# Side-chain preferences of a minibinder against a bacterial DUF86 domain-containing protein

An exposed methionine lies at the centre of the site studied here, a largely helical face of a bacterial DUF86 domain-containing protein. A 63-residue minibinder was modelled with two helices against this face.

Target sequence: MYDLEIVIDLLHKLQEALNKIQVRMQSVKSVSDLTDSAKGVEKLDLLCMPLIVIGELVKKIDKLTDQSLLKNYPAIPWAEIKGMRNIVVHDYFNIDAEEIFNTCKEDIPRLSKTVGIMISDLGRK

Starting binder sequence: NDGDSDVDRSIREKAEYLTAEIRARFDAWQDALRNGTPEEAGFARRLMLWAILALKDLLAINQ

Co-folded model of the target and the binder:
């Protein structure tokens, strides 16, 4: 049995990181906004930094819950989320801006909603 | 001193990456102060800040 208080705290940290990405995406309308200028490349970095943290948070939550929590939310591709951070760190000069854009545009809002549900579900006792 | 689980090793590897990145971004900021515009220096400083904040958040996972 895992420590619920620690897991909920990590989920709140995860929600905060996801919210940062969503705010930053408000000014990003296309992949070219991340690639075609010095300012665009800096926005790409701003998206990549919290993705590193998100990946590690998900890995830690999964470990602390002995893989018993995340499986209850199967609409989220947890394996892909956990693996995303390795691409950013290990192959920085070959970052696929389209992959980052699609992740931030499509996956992050859905993950944020699911994390809110997870916190609510764990808080009902 | 929290042991070497795969998760904890991954966090340590990312912290080492971010530490190196912060150093590189500090150097870029100093170069922009000498050789660039105030706007370029401001951007370089913000990039360094974002890496520092990411490292802080990363290290907080094991708090």
């Amino acid at each position: 049995m895992y420590d619920l208080e620690i897991v909920i705290d990590l989920l709140h940290k995860l929600q905060e990181a996801l919210n940062k990405i969503q705010v930053r995406m408000q000014s990003v309308k296309s992949v070219s906004d991340l690639t075609d200028s010095a300012k665009g490349v800096e926005k790409l970095d701003l998206l990549c930094m919290p993705l590193i943290v998100i990946g590690e948070l998900v890995k830690k939550i999964d470990k602390l819950t002995d893989q018993s929590l995340l499986k209850n939310y199967p609409a989220i591709p947890w394996a892909e989320i956990k693996g995303m951070r390795n691409i950013v760190v290990h192959d920085y000069f070959n970052i696929d801006a389209e992959e980052i854009f699609n992740t931030c545009k499509e996956d992050i809002p859905r993950l944020s909603k699911t994390v809110g549900i997870m916190i609510s579900d764990l808080g009902r006792k | 001193n929290d042991g070497d689980s795969d998760v904890d090793r991954s966090i340590r590897e990312k912290a080492e990456y971010l530490t190196a990145e912060i150093r590189a971004r500090f150097d870029a900021w100093q170069d922009a102060l000498r050789n660039g515009t105030p706007e370029e220096a401001g951007f370089a400083r913000r990039l360094m800040l974002w890496a520092i904040l990411a490292l802080k958040d990363l290290l907080a996972i094991n708090q």

All structures and binding outcomes were computational predictions, and none was measured. Each candidate was made from, and compared with, the parent, meaning the best design up to that point. Below, residues belong to the binder unless assigned to the target.

## 1. Val7Asp

The Val7Asp form was predicted to perform far worse than the parent. In helix 1, Val7 had rested against target Lys59, Lys60 and Lys63, whereas the candidate could not be placed reliably. Despite its complementary charge, aspartate probably suited the hydrocarbon stems of these lysines poorly.

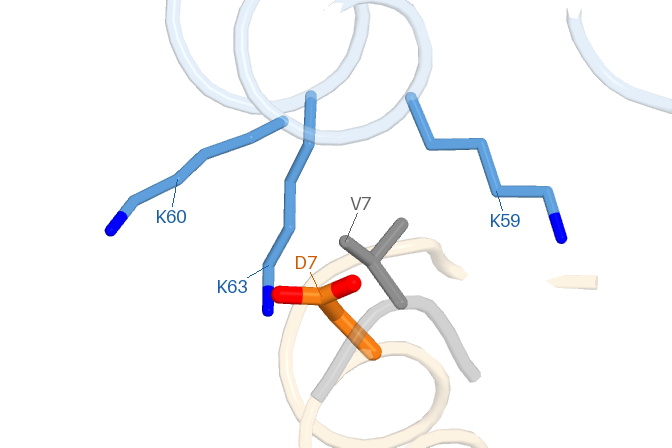
Val7Asp is shown with the old side chain in gray, the new in orange, and target Lys59, Lys60 and Lys63 in blue. The close-ups each come from a single predicted structure, whose polar contacts are dashed; the discussion ignores those that don't recur across predictions.

## 2. Ile11Glu and Glu21Met

The computed effect of Ile11Glu with Glu21Met was strongly detrimental, leaving no dependable binding mode. Ile11 had lain against target Glu56, while Glu21 had no consistent partner. Repulsion between the new glutamate and target Glu56 was plausible, although the mutations were not separated.

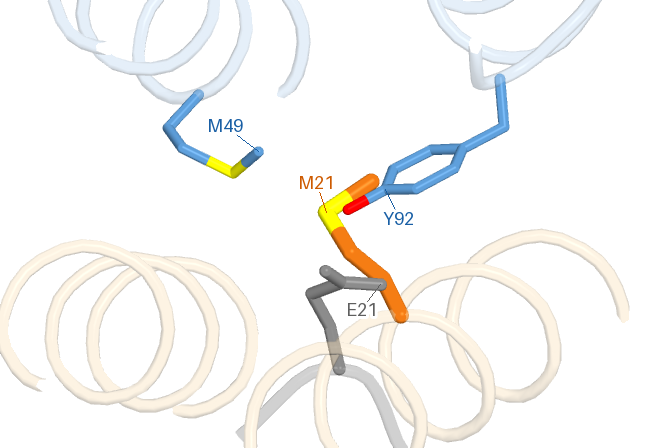
Glu21Met is shown with target Met49 and Tyr92.

## 3. Ala54Lys

For Ala54Lys, the predicted advantage lay heavily with the parent. Ala54, in helix 2, had sat against target Met49, and the candidate's placement was uncertain. A long, charged side chain probably could not fit this close nonpolar contact.

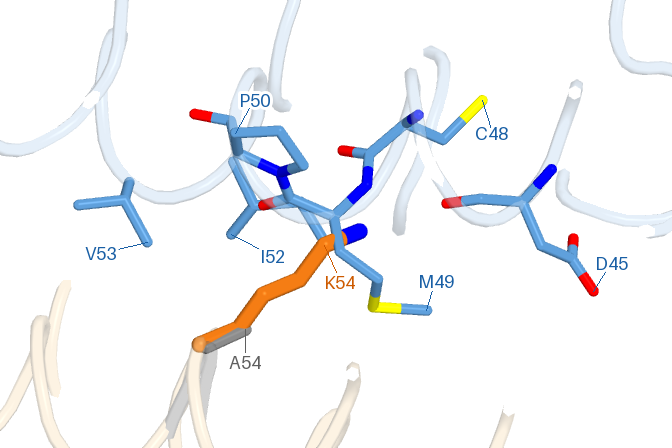
Ala54Lys is overlaid on the parent's pose near target Met49, Ile52 and Val53.

## 4. Ala60Pro

Ala60Pro was predicted to hurt binding severely, and no credible complex emerged. Ala60 had only grazed target Lys13, so the likelier cause was distortion of helix 2 by proline, which cannot donate a backbone hydrogen bond.

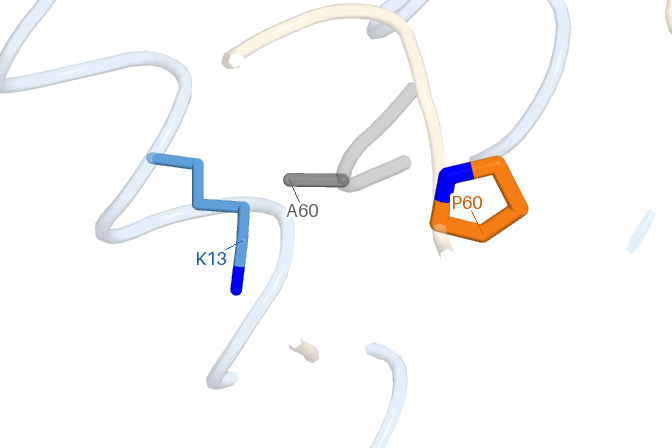
Ala60Pro is overlaid on the parent's pose beside target Lys13.

## 5. Glu39Gln

Taken on its own, Glu39Gln appeared to disfavor modelled binding strongly. Glu39, in helix 2, had made no stable contact with the target, yet the candidate lacked a well-defined position. The contacts did not explain this result.

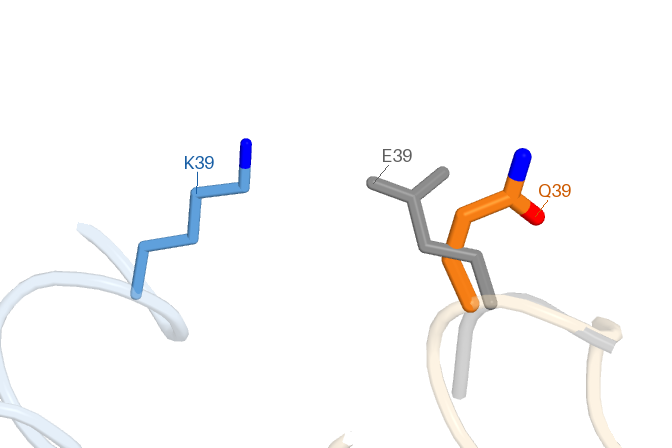
Glu39Gln is overlaid on the parent's pose with target Lys39.

## 6. Leu53Glu

The Leu53Glu form was predicted to perform far better than the parent, and it became the new parent. Leu53, in helix 2, had no regular partner, whereas Glu53 lay along target Lys20 and formed salt bridges with both that lysine and target Arg24. Adding a second acid to this basic patch, alongside Asp57, probably accounted for the gain. Elsewhere, Leu18 lost contact with target Met49, and Ser10 exchanged its hydrogen bond to target Lys59 for simple packing.

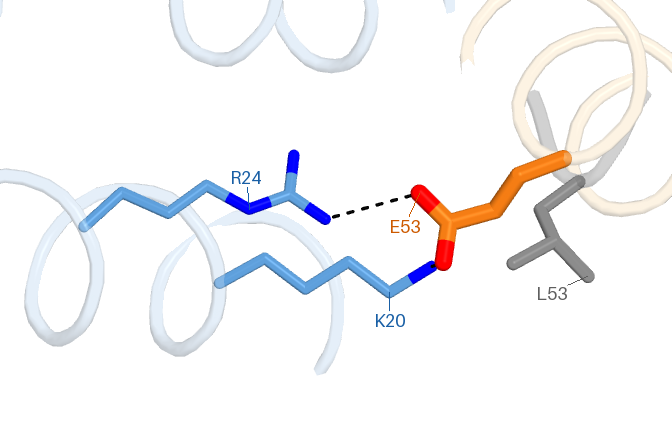
Leu53Glu is shown with target Lys20 and Arg24.

## 7. Ser10Gly and Lys14Tyr

The joint effect of Ser10Gly and Lys14Tyr on predicted binding was highly unfavorable. Gly10 lacked the serine's hydrogen bond to target Glu56 and its contact with target Lys59. Tyr14 gained a hydrogen bond to target Arg85, but gave up the lysine's salt bridge to target Glu56 and its contacts with target Asn86 and Val89. Removing both polar links to target Glu56 may have been costly, as may glycine's tendency to loosen a helix.

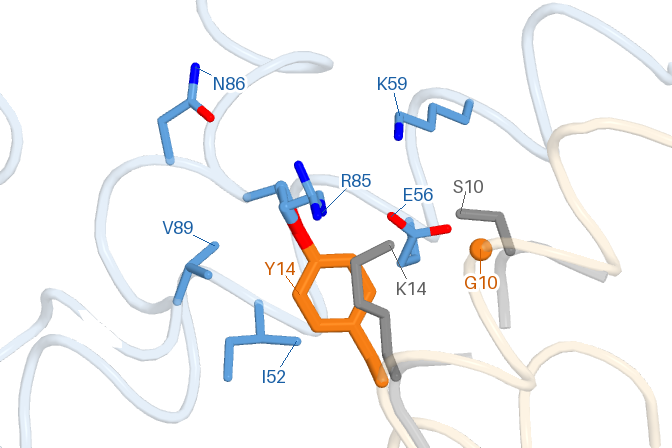
Lys14Tyr and Ser10Gly are shown with target Ile52, Glu56, Lys59 and Arg85.

## 8. Ala54Met

Against Ala54Met, the parent held a large computed advantage. The alanine's contact with target Met49 gave way to an unresolved binding mode. Since nonpolar methionine fared poorly, as lysine had, size appeared to be the constraint here.

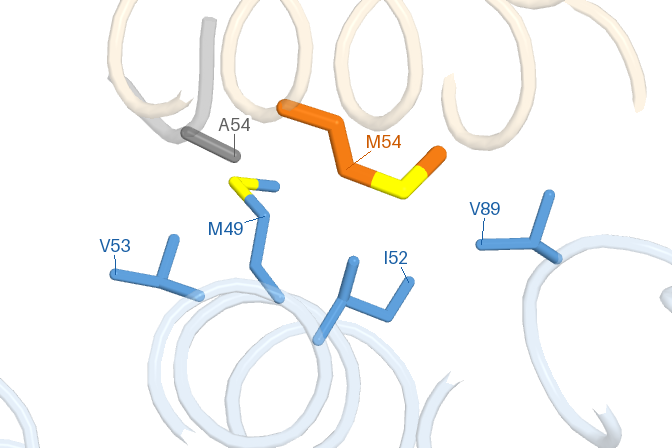
Ala54Met is shown with target Met49, Ile52, Val53 and Val89.

## 9. Ser10Val and Ala60Gln

Ser10Val with Ala60Gln was expected to weaken binding greatly and gave no trustworthy complex. Valine lacked the hydroxyl through which Ser10 had bonded to target Glu56. That loss seemed more consequential than altering the marginal contact of Ala60 with target Lys13, but either mutation could have contributed.

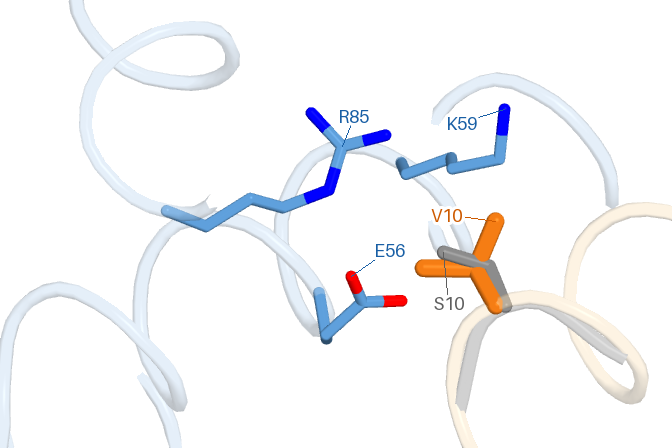
Ser10Val is overlaid on the parent's pose with target Glu56, Lys59 and Arg85.

## 10. Ile11Lys and Glu13Arg

Taken together, Ile11Lys and Glu13Arg strongly disfavored predicted binding, and the binder's position became uncertain. Ile11 had contacted target Glu56, while Glu13 had no steady partner. The added positive charges may have been repelled by target Lys60 and Arg85 nearby.

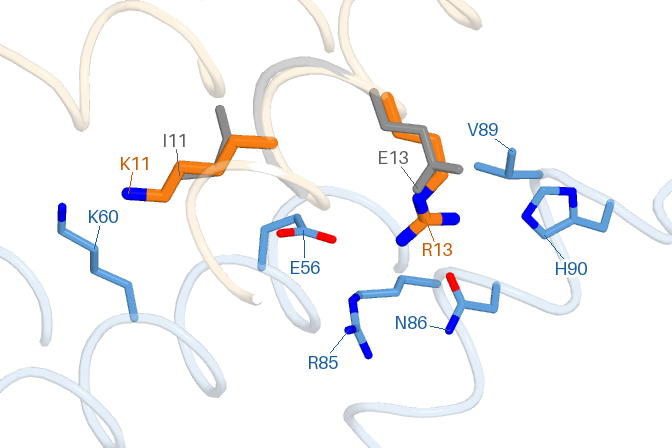
Glu13Arg and Ile11Lys are overlaid on the parent's pose near target Glu56, Lys60 and Arg85.

## 11. Arg25Pro and Leu58Tyr

The candidate carrying Arg25Pro and Leu58Tyr performed far worse than the parent in the calculations, with no reliable placement. Arg25 had formed a salt bridge with target Asp45, and Leu58 had abutted target Glu56. Proline may have disrupted helix 1, or tyrosine may have crowded the interface.

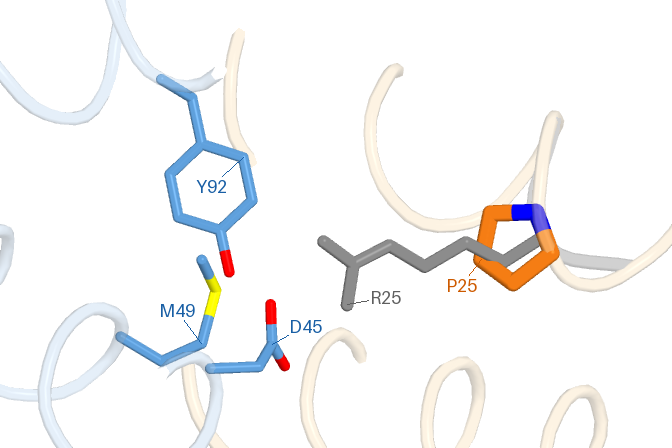
Arg25Pro is overlaid on the parent's pose with target Asp45, Met49 and Tyr92.

## 12. Val7Asp and Phe43Tyr

The modelled effect of Val7Asp with Phe43Tyr was severely detrimental. The binder shifted, with Asp7 forming salt bridges to target Lys59 and Lys63. Phe43 had touched target Ala38 and Glu42, whereas Tyr43 met target Lys39 and hydrogen-bonded to its backbone. Some contacts appeared further along helix 1, but Asp8 lost its salt bridge to target Lys60 and Ser10 its hydrogen bond to target Glu56. The new ion pairs apparently did not compensate for the arrangement they replaced.

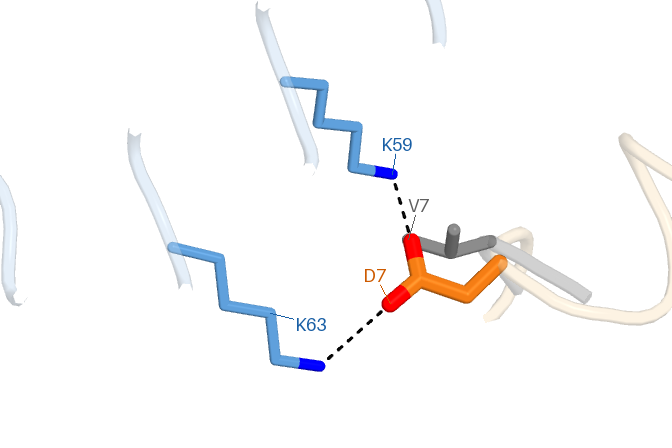
Val7Asp is shown with target Lys59 and Lys63, with the parent overlaid on the new pose.

## 13. Tyr17Lys and Trp50Met

For Tyr17Lys with Trp50Met, the predictions favored the parent by a wide margin and yielded no convincing complex. Tyr17 had covered target Ile52 and Val89, and Trp50 had met target Leu46. Placing a charge on the nonpolar patch beneath position 17 was a likely liability, although its effect was not isolated.

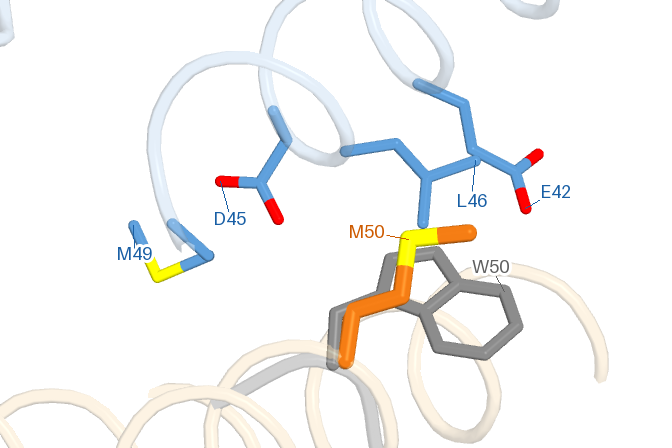
Trp50Met is overlaid on the parent's pose with target Glu42, Asp45, Leu46 and Met49.

## 14. Tyr17Trp and Glu21Leu

Tyr17Trp with Glu21Leu was predicted to help binding, and both mutations were carried forward. Trp17 kept the contacts with target Ile52 and Val89, reached target Met49 and Tyr92, and hydrogen-bonded to the backbone of target Val89. Leu21 settled against target Met49, where the glutamate had made no lasting contact. Hydrogen bonds also appeared from Arg25 to target Tyr92 and from Trp50 to target Glu42. Together, the larger ring and the leucine probably covered the hydrophobic centre more completely.

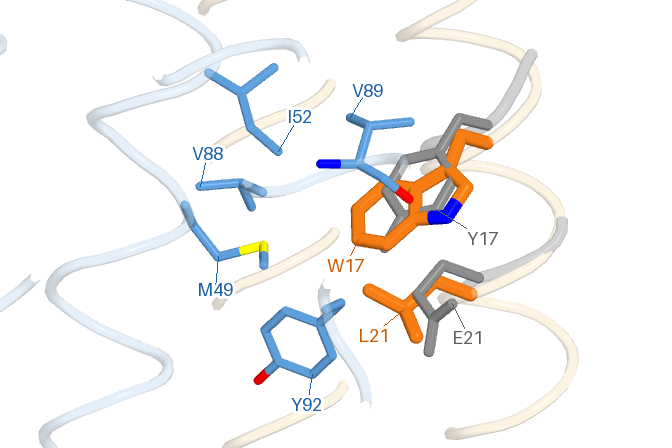
Tyr17Trp and Glu21Leu are shown with target Met49, Ile52, Val89 and Tyr92.

## 15. Ile11Lys and Leu21Met

In combination, Ile11Lys and Leu21Met sharply disfavored computed binding. Ile11 and Leu21 had touched target Glu56 and Met49, respectively, but the candidate's interface could not be established. Every charged replacement of Ile11 had accompanied a large decline, suggesting a need for nonpolar packing, though none was tested alone.

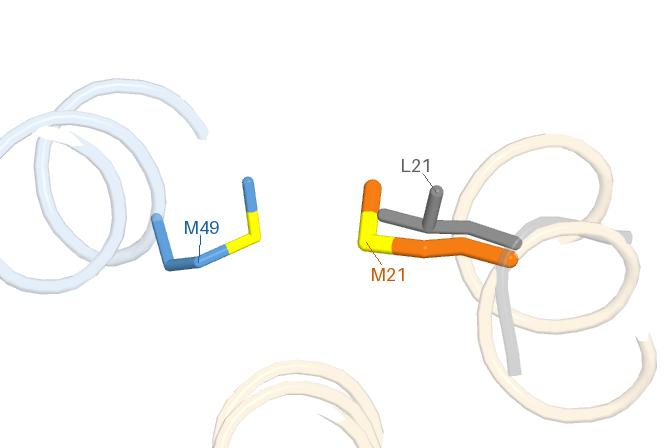
Leu21Met is overlaid on the parent's pose beside target Met49.

## 16. Lys14Ser and Trp50Ile

The form with Lys14Ser and Trp50Ile was predicted to perform better than the parent, and both mutations were retained. Lys14 had paired with target Glu56 but stood close to the like charge of target Arg85. Ser14 gave up the lysine's packing and hydrogen-bonded to both residues, while Glu13 gained a salt bridge to target Arg85. Ile50 lost the tryptophan's hydrogen bond to target Glu42, but extended its packing from target Leu46 to target Asp45 and Met49. Among other adjustments, Leu21 reached target Tyr92 and Asp6 lost a salt bridge to target Lys59. Reduced repulsion and a closer nonpolar fit could each have contributed.

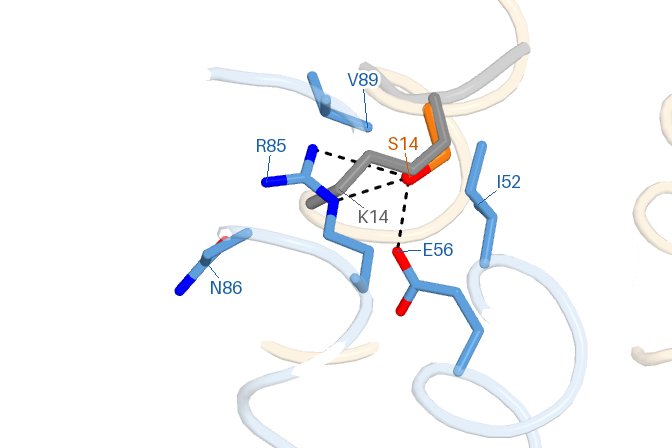
Lys14Ser is shown with target Ile52, Glu56, Arg85, Asn86 and Val89.

## The final design and the preferences of the site

The best design combined Lys14Ser, Tyr17Trp, Glu21Leu, Trp50Ile and Leu53Glu. Its interface was modelled with confidence, and its predicted binding was far better than that of the starting design.

Final binder sequence: NDGDSDVDRSIRESAEWLTALIRARFDAWQDALRNGTPEEAGFARRLMLIAIEALKDLLAINQ

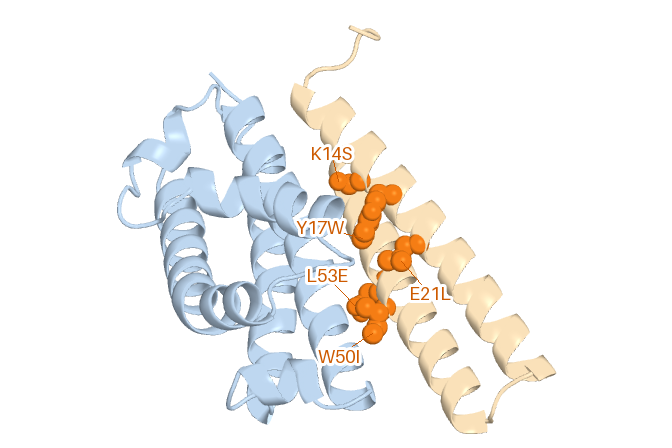
The final complex is shown with the target in pale blue, the binder in pale orange and the mutated side chains as orange spheres.

The predictions favored a nonpolar cover around target Met49, formed by tryptophan at position 17, aliphatic side chains at 21 and 50, and a small alanine at 54. Around this centre, they favored acids at 53 and 57 facing the patch of target Lys20 and Arg24, with Leu53Glu the only gain attributable to a single mutation. Small hydrogen-bonding residues at 10 and 14 suited target Glu56 and its basic neighbours, while Val7 and Ile11 appeared best left nonpolar despite their charged surroundings. The results argued against bulk at 54, proline within the helices, charge at 7 and, for unexplained reasons, glutamine at 39. On the weaker evidence of paired mutations, they also discouraged charge at 11 or 17 and removal of the hydroxyl at 10.